Engineer: The target is a Pseudomonas protein of the Tir chaperone (CesT) family.

Target sequence: MNLSLELRKRCGLYRSLAPPDPLDALQHCLLDDLRIAVERREDRLHLLTLDGDPCTLEYADGYRVSRALQGVGHIAVRHWQQLNLSLCRSHMSIDCQETTPVVRGLIRPAHSPEQVLRELTTFFNLSSAAKHSAD

Starting nanobody, numbered sequentially along the chain: EVQLVESGGGLVQPGGSLTLSCAASGFTFSDEDMAWYRQAPGKKRELVAAISPEGDTKYMDSVKGRFTISRDNAKNSVYLQMNSLRAEDTAVYYCARVFLQLQLIASWGQGTLVTVSS

Folding the sequences together gives this model.
């Protein structure tokens, strides 16, 4: 399945990410155009990954995404430092201070929904790779 | 409005069989990836099987050879044939639409309980 073509057909051609509330624009793309069940509580969108990890999206000078890695046990300091080095090139980090590790990413402000969704795809690909390496 | 309605759950003895059904509405069913998830009491929800619009399937290791996912696009339905059932298969089974490009669960139903017990 061609991700770029599918996103253009379903989302990016009909929405601008320059409206007064860019989180509302992204919510509309996910919920109404892609028909993905997304719940908005206050200033955050709530989502679930295929393996059941809770995720949030918020806007603060760019889109900030977080994913709680459910079922991941203790990550050795050396290993999580290596993960952070590899993740930082993609504007991502992993926080292992709590019992459940959290991967965070920053998607800089963009003027096209296609770019935002491509960066979300990258976030989910890399966070899934980090989750599997921590097993 | 997206709706996914599961049916076919029940009580069955070990070694028995059940067929779960899921009726879908509110979206173009023939274009979507569909999946079955299950959740046992006190456990995480886990992917059991998935099927693409083209009919390609995936299964979790513990159910390979015993469970078969299928779809009927004319009836907007997805099925899970469960054979050689074991006590460990006891769970609530959920039909789900998934969006693989973003690795997200797009929607899911209320679930149907399968109990495997003597």
């Amino acid at each position: 399945m061609n991700l770029s073509l599918e996103l253009r057909k379903r989302c990016g051609l009909y929405r601008s990410l320059a409206p007064p509330d860019p989180l509302d624009a992204l919510q509309h793309c996910l919920l109404d155009d892609l028909r993905i069940a997304v719940e908005r509580r206050e200033d955050r969108l709530h989502l679930l990954t295929l393996d059941g990890d809770p995720c949030t999206l918020e806007y603060a000078d760019g889109y900030r995404v977080s994913r709680a890695l459910q079922g991941v046990g203790h990550i050795a300091v050396r290993h999580w430092q290596q993960l952070n080095l590899s993740l930082c090139r993609s504007h991502m980090s992993i926080d292992c201070q709590e019992t459940t590790p959290v991967v965070r990413g920053l998607i800089r402000p963009a003027h096209s929904p296609e770019q935002v969704l491509r960066e979300l795809t990258t976030f989910f690909n890399l966070s899934s790779a980090a989750k599997h390496s921590a097993d | 409005e997206v709706q996914l309605v599961e049916s076919g759950g029940g009580l069955v003895q070990p070694g028995g069989s059940l067929t779960l059904s899921c009726a879908a509405s509110g979206f173009t069913f023939s274009d979507e990836d569909m999946a079955w998830y299950r959740q046992a009491p006190g456990k995480k929800r886990e992917l059991v099987a998935a099927i693409s619009p083209e009919g390609d399937t995936k299964y979790m290791d513990s159910v390979k050879g015993r469970f078969t996912i299928s779809r009927d696009n004319a009836k907007n339905s997805v099925y899970l044939q469960m054979n050689s059932l074991r006590a460990e298969d006891t769970a609530v089974y959920y039909c789900a639409r998934v969006f693989l490009q973003l690795q997200l669960i797009a929607s899911w139903g209320q679930g149907t309980l399968v109990t495997v017990s003597s």

Analyst: All structures and binding outcomes here are computed, and only experiments could confirm them.

Engineer: Could you say whether R97W, V98I and Q101S together are favourable for binding?

Analyst: No, they are predicted to be very unfavourable, so the starting design remains the reference. In the binder's CDR3, R97 hydrogen-bonds to target R35's backbone, V98 rests on target L50, and Q101 touches target L3 and T121. The variant cannot be placed reliably, so no single swap can be blamed.

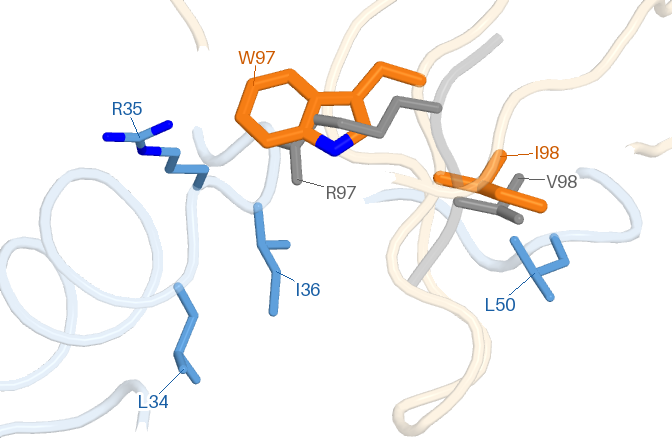
R97W and V98I, with old side chains gray and new ones orange, beside target L34, R35, I36 and L50 in blue. Dashes in these pictures mark polar contacts in a single prediction; some don't hold up in repeat predictions, and the text doesn't count them.

Engineer: Is I105Q harmful or helpful?

Analyst: Neither, by prediction, and it is not kept. This CDR3 position retains its backbone hydrogen bond to target strand residue L48. Glutamine trades packing on target L50 for L48 and bonds to T49's backbone, so gains and losses may cancel.

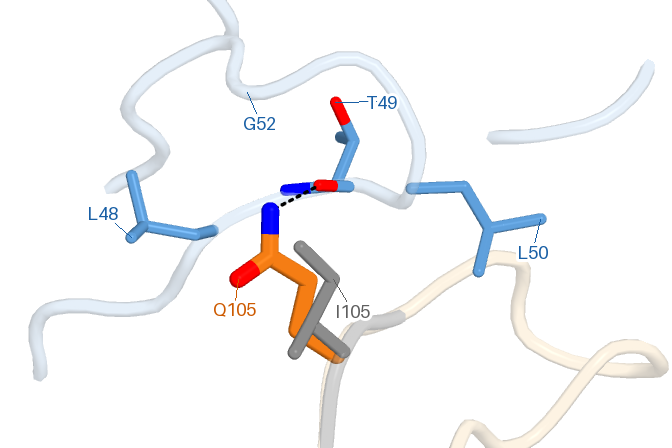
I105Q beside target L48, T49 and L50.

Engineer: Is the D33V, L102Q, L104D variant predicted to bind more strongly?

Analyst: No, it is expected to bind far more weakly and is dropped. CDR1's D33 has no steady contact, but CDR3's L102 lies against target helix residues L117 and T121, and L104 sits among target I36, L47, T49 and F124. No dependable pose emerges; polar or charged replacements probably suit that greasy surface poorly.

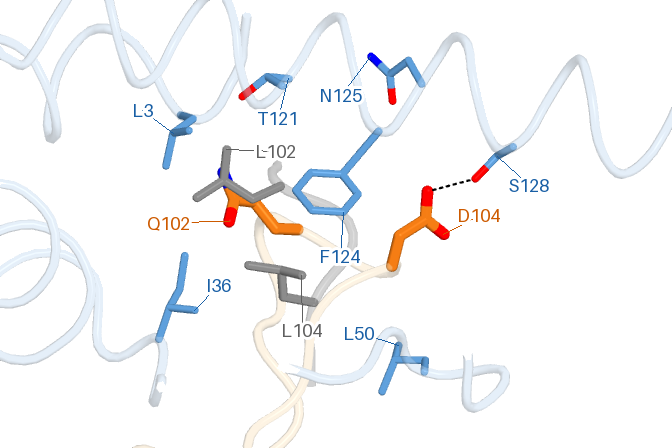
L104D and L102Q near target I36, T121 and F124.

Engineer: Would F99N, Q101E and I105Q be considered affinity-maturing?

Analyst: Yes, predicted affinity rises greatly, making this the reference. In CDR3, N99 keeps target I36 but releases L34. E101 gives up the backbone bond to target T121, hydrogen-bonds to S4 and packs against L3, S4 and L7. Q105 adds bonds to the backbones of target A37 and T49. The new hydrogen bonds may contribute, though I105Q alone is neutral.

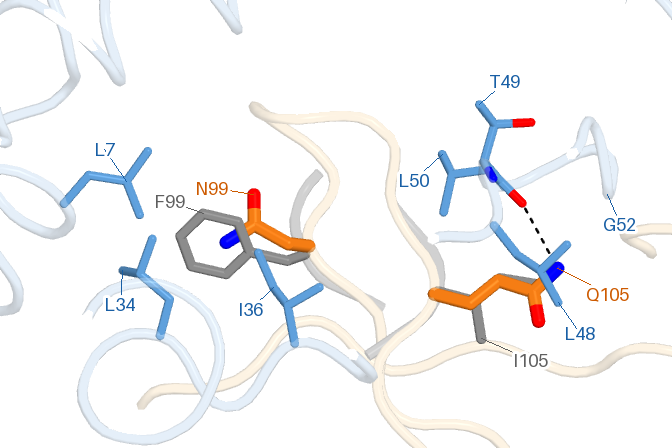
I105Q and F99N near target L34, I36, L48 and T49.

Engineer: Would E101Y, L102M and Q105M help or hurt the interaction?

Analyst: Hurt, in the predictions, so the reference holds. Y101 touches target L3 and T121 but loses the S4 bonds. M102 only grazes target L120 and T121, where leucine packs, and M105 lacks the amide that bonds to target T49. Any of these losses could matter.

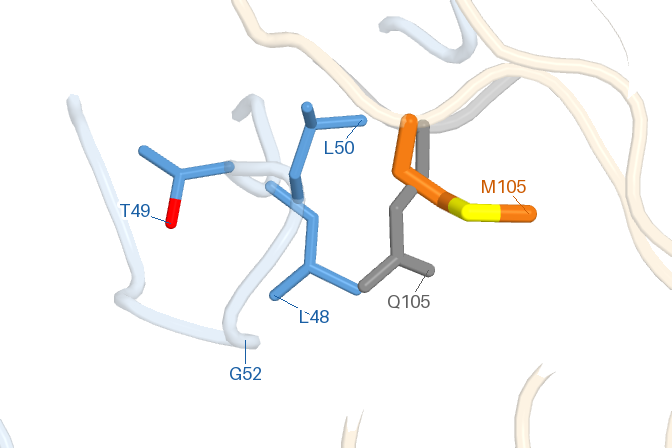
Q105M beside target L48, T49 and L50.

Engineer: True or false: with N99D, E101Q and Q105L, the binder no longer binds as well as the reference.

Analyst: True, modelled binding is weaker, and the swaps are discarded. D99 still meets target I36, but Q101 loses the bonds to target S4, and L105 those to target A37 and T49. The thinner hydrogen-bond network is a plausible cause.

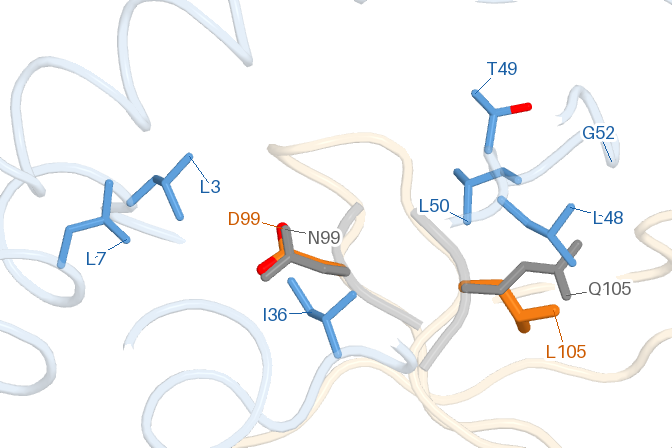
Q105L and N99D near target I36, L48 and T49.

Engineer: Are T28D, N99D and E101I a favourable change?

Analyst: They are predicted to be neutral, leaving the reference unchanged. CDR1's position 28 loses a faint touch on target R35. I101 keeps only target L3, while D99 retains target I36 and gains a salt bridge to R10. That charge pair may offset the lost bonds to target S4.

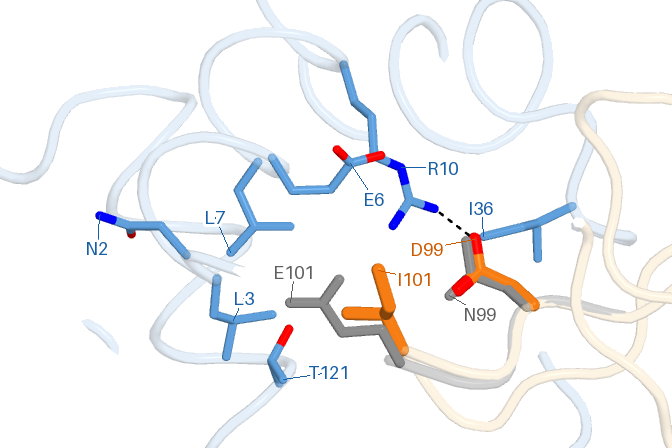
E101I and N99D near target L3, R10 and I36.

Engineer: Is A106G harmful or helpful?

Analyst: Helpful, by prediction, and it joins the reference. CDR3's A106 shares a backbone hydrogen bond with target A37, whereas glycine merely brushes the target's R35 to A37 loop. Binder R97 also loses its bond to R35's backbone. The contacts do not explain the gain, though glycine's flexibility might relieve strain.

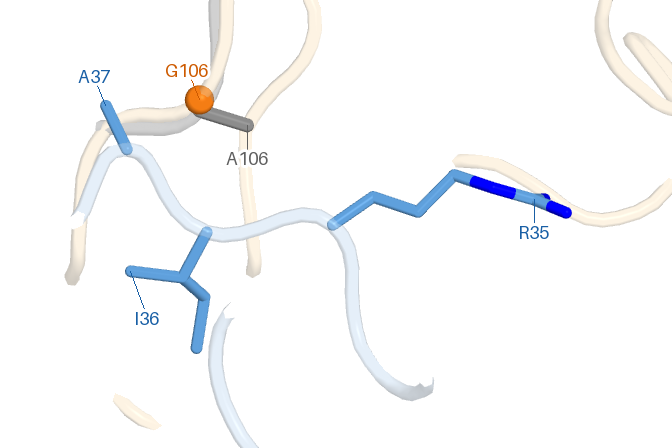
A106G beside target R35, I36 and A37.

Engineer: Is the N99L, E101L, Q103I variant predicted to bind more strongly?

Analyst: No, its computed binding is far weaker, so it is set aside. In CDR3, I103 cannot make glutamine's hydrogen bonds to target helix residues N125 and S128. L99 moves from target I36 to L34 and L117, and L101 from target S4 and L7 to I36. The whole binder shifts, and framework Y37 loses its bond to target L50. Polar groups may help hold the loop in register.

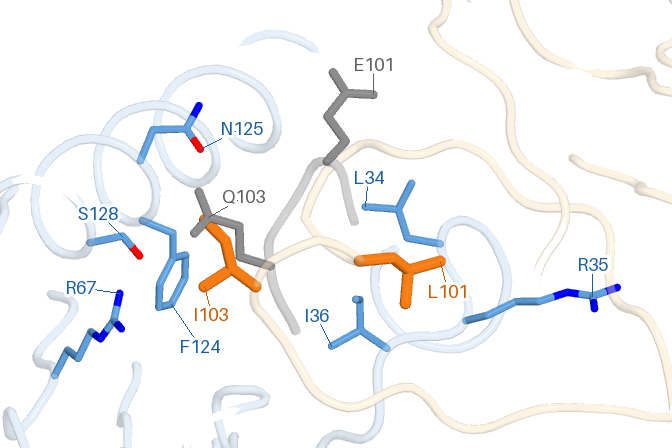
Q103I and E101L near target I36, F124, N125 and S128.

Engineer: Would F27E, P53S and E54G count as affinity-maturing?

Analyst: Yes, predicted affinity improves, and all three enter the reference. CDR1's F27 only skims target R35, and E27 has no steady contact. Neither CDR2 position, 53 or 54, has one before or after. Binder L100 gains packing on target L50, so the benefit may be indirect, but its source is unclear.

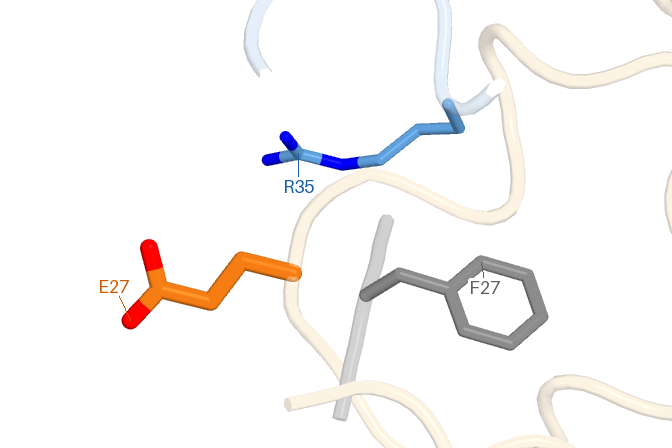
F27E beside target R35.

Engineer: Would E32D, Q105I and G106A help or hurt?

Analyst: Hurt, with a large predicted loss, so the reference stands. CDR1's D32 preserves glutamate's salt bridge to target R35. I105 gains packing on target L50 but loses the A37 and T49 bonds, while A106 bonds to target A37 and touches I36. Binder N99 and L100 lose their packing. Undoing the helpful glycine probably contributes.

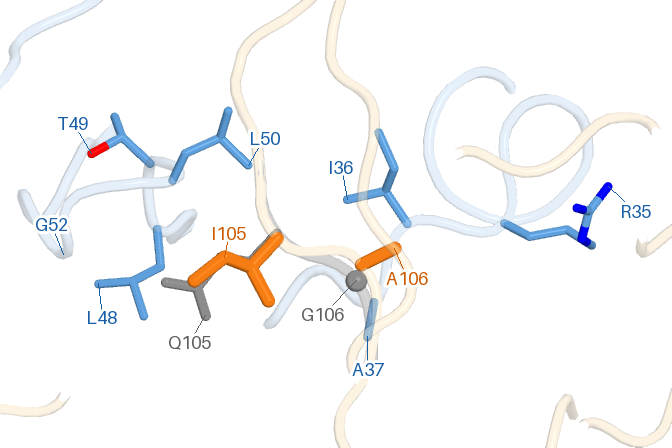
Q105I and G106A near target I36, A37, L48 and T49.

Engineer: True or false: with N99I, L104W and Q105W, binding falls below the reference.

Analyst: True, it is predicted to fall far below, and none is kept. In the reference, N99 touches target I36, L104 occupies the hydrophobic patch, and Q105 bonds along the target strand. The variant has no trustworthy placement. Tryptophan may be too bulky at 104, but this round cannot isolate that.

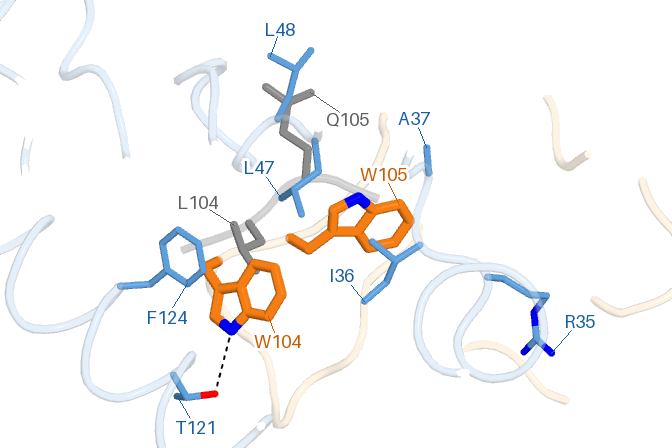
L104W and Q105W near target I36, L47, L48 and F124.

Engineer: Could you say whether Q105W alone is favourable?

Analyst: No, it is predicted to be unfavourable, so glutamine stays. Tryptophan keeps the backbone bonds to target A37 and L48 and packs on both, but loses the bond and packing at T49. Binder L100 also leaves target L50. An amide seems better suited to this strand's polar backbone.

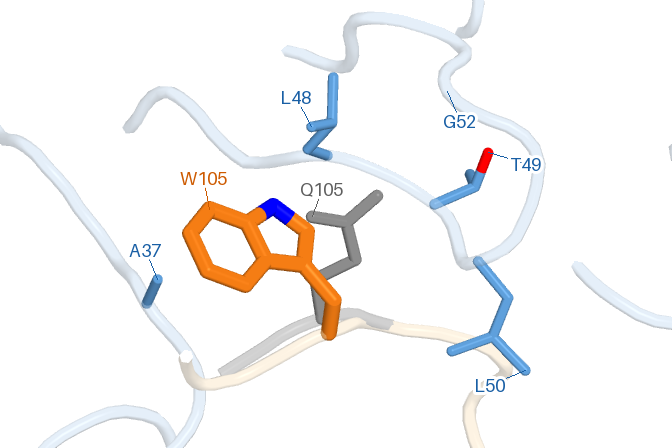
Q105W beside target A37, L48 and T49.

Engineer: Are N99F, Q105I and G106A harmful or helpful?

Analyst: Very harmful, by prediction, and they are dropped. All restore starting residues. F99 adds target L34 to its I36 contact and A106 regains target I36 and A37, but I105 forfeits the bonds to target A37 and T49. Binder L100 loses target L50, and binder L102 loses target T121. Extra hydrophobic contact here apparently cannot compensate.

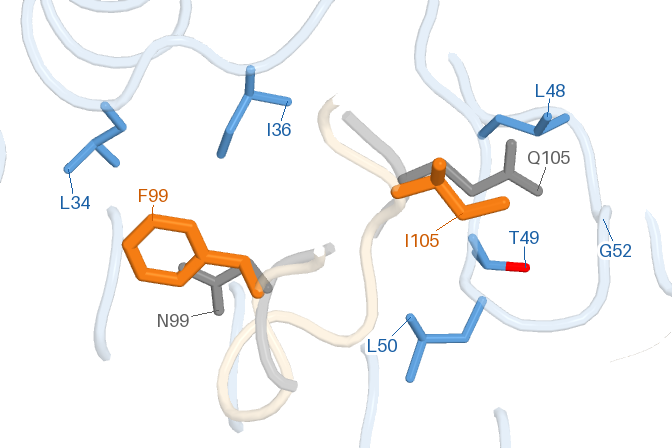
Q105I and N99F near target L34, I36, T49 and L50.

Engineer: Is the V98M, L102N, Q103T variant predicted to bind more strongly?

Analyst: No, it is expected to bind far more weakly, and the reference remains. V98 normally contacts target L50, L102 covers target L120 and T121, and Q103 reaches target N125 and S128. The new contacts are too uncertain to describe, but asparagine may be too polar and threonine too short for this helix face.

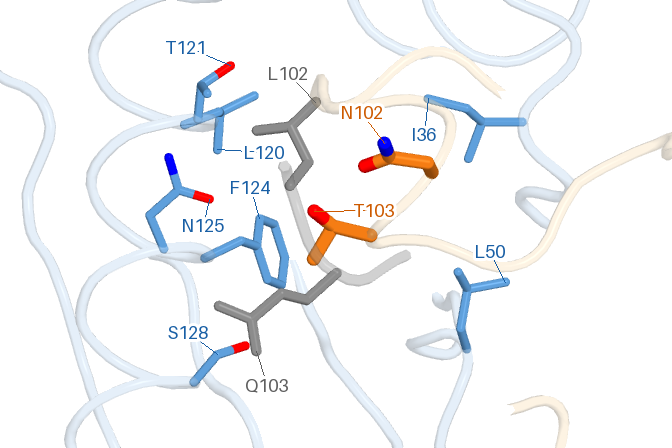
Q103T and L102N near target L120, T121, N125 and S128.

Engineer: Which design is best overall?

Analyst: The one carrying F27E, P53S, E54G, F99N, Q101E, I105Q and A106G, which is predicted to bind far better than the start, with a confidently modelled interface.

Its sequence: EVQLVESGGGLVQPGGSLTLSCAASGETFSDEDMAWYRQAPGKKRELVAAISSGGDTKYMDSVKGRFTISRDNAKNSVYLQMNSLRAEDTAVYYCARVNLELQLQGSWGQGTLVTVSS

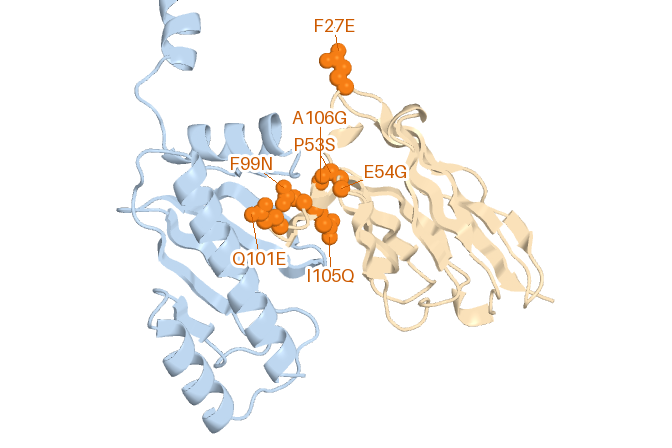
The final complex, with the target pale blue, the binder pale orange and side chains that differ from the start as orange spheres.

Engineer: What does this target want from a binder?

Analyst: The predictions favour a CDR3 that pairs its backbone with target A37, L48 and L50, and mixes hydrophobic with polar side chains. Binder V98 and L100 cover target L50, L102 meets target L120 and T121, and L104 fits among target I36, L47, T49 and F124. Glutamine at 103 bonds to target N125 and S128, and glutamine at 105 to target T49's backbone. Around these, binder Y37 holds target L50, while acidic E32 and R97 engage target R35.

Glycine at 106 is the only gain isolated to one swap. Binder N99 and E101 are favoured as part of a group, and E101 has no steady contact in the final model. The predictions argue against tryptophan at 105 and against restoring I105 with A106. On the less direct evidence of combined swaps, they also disfavour polar residues at 102, charge or great bulk at 104, and shorter or nonpolar side chains at 103.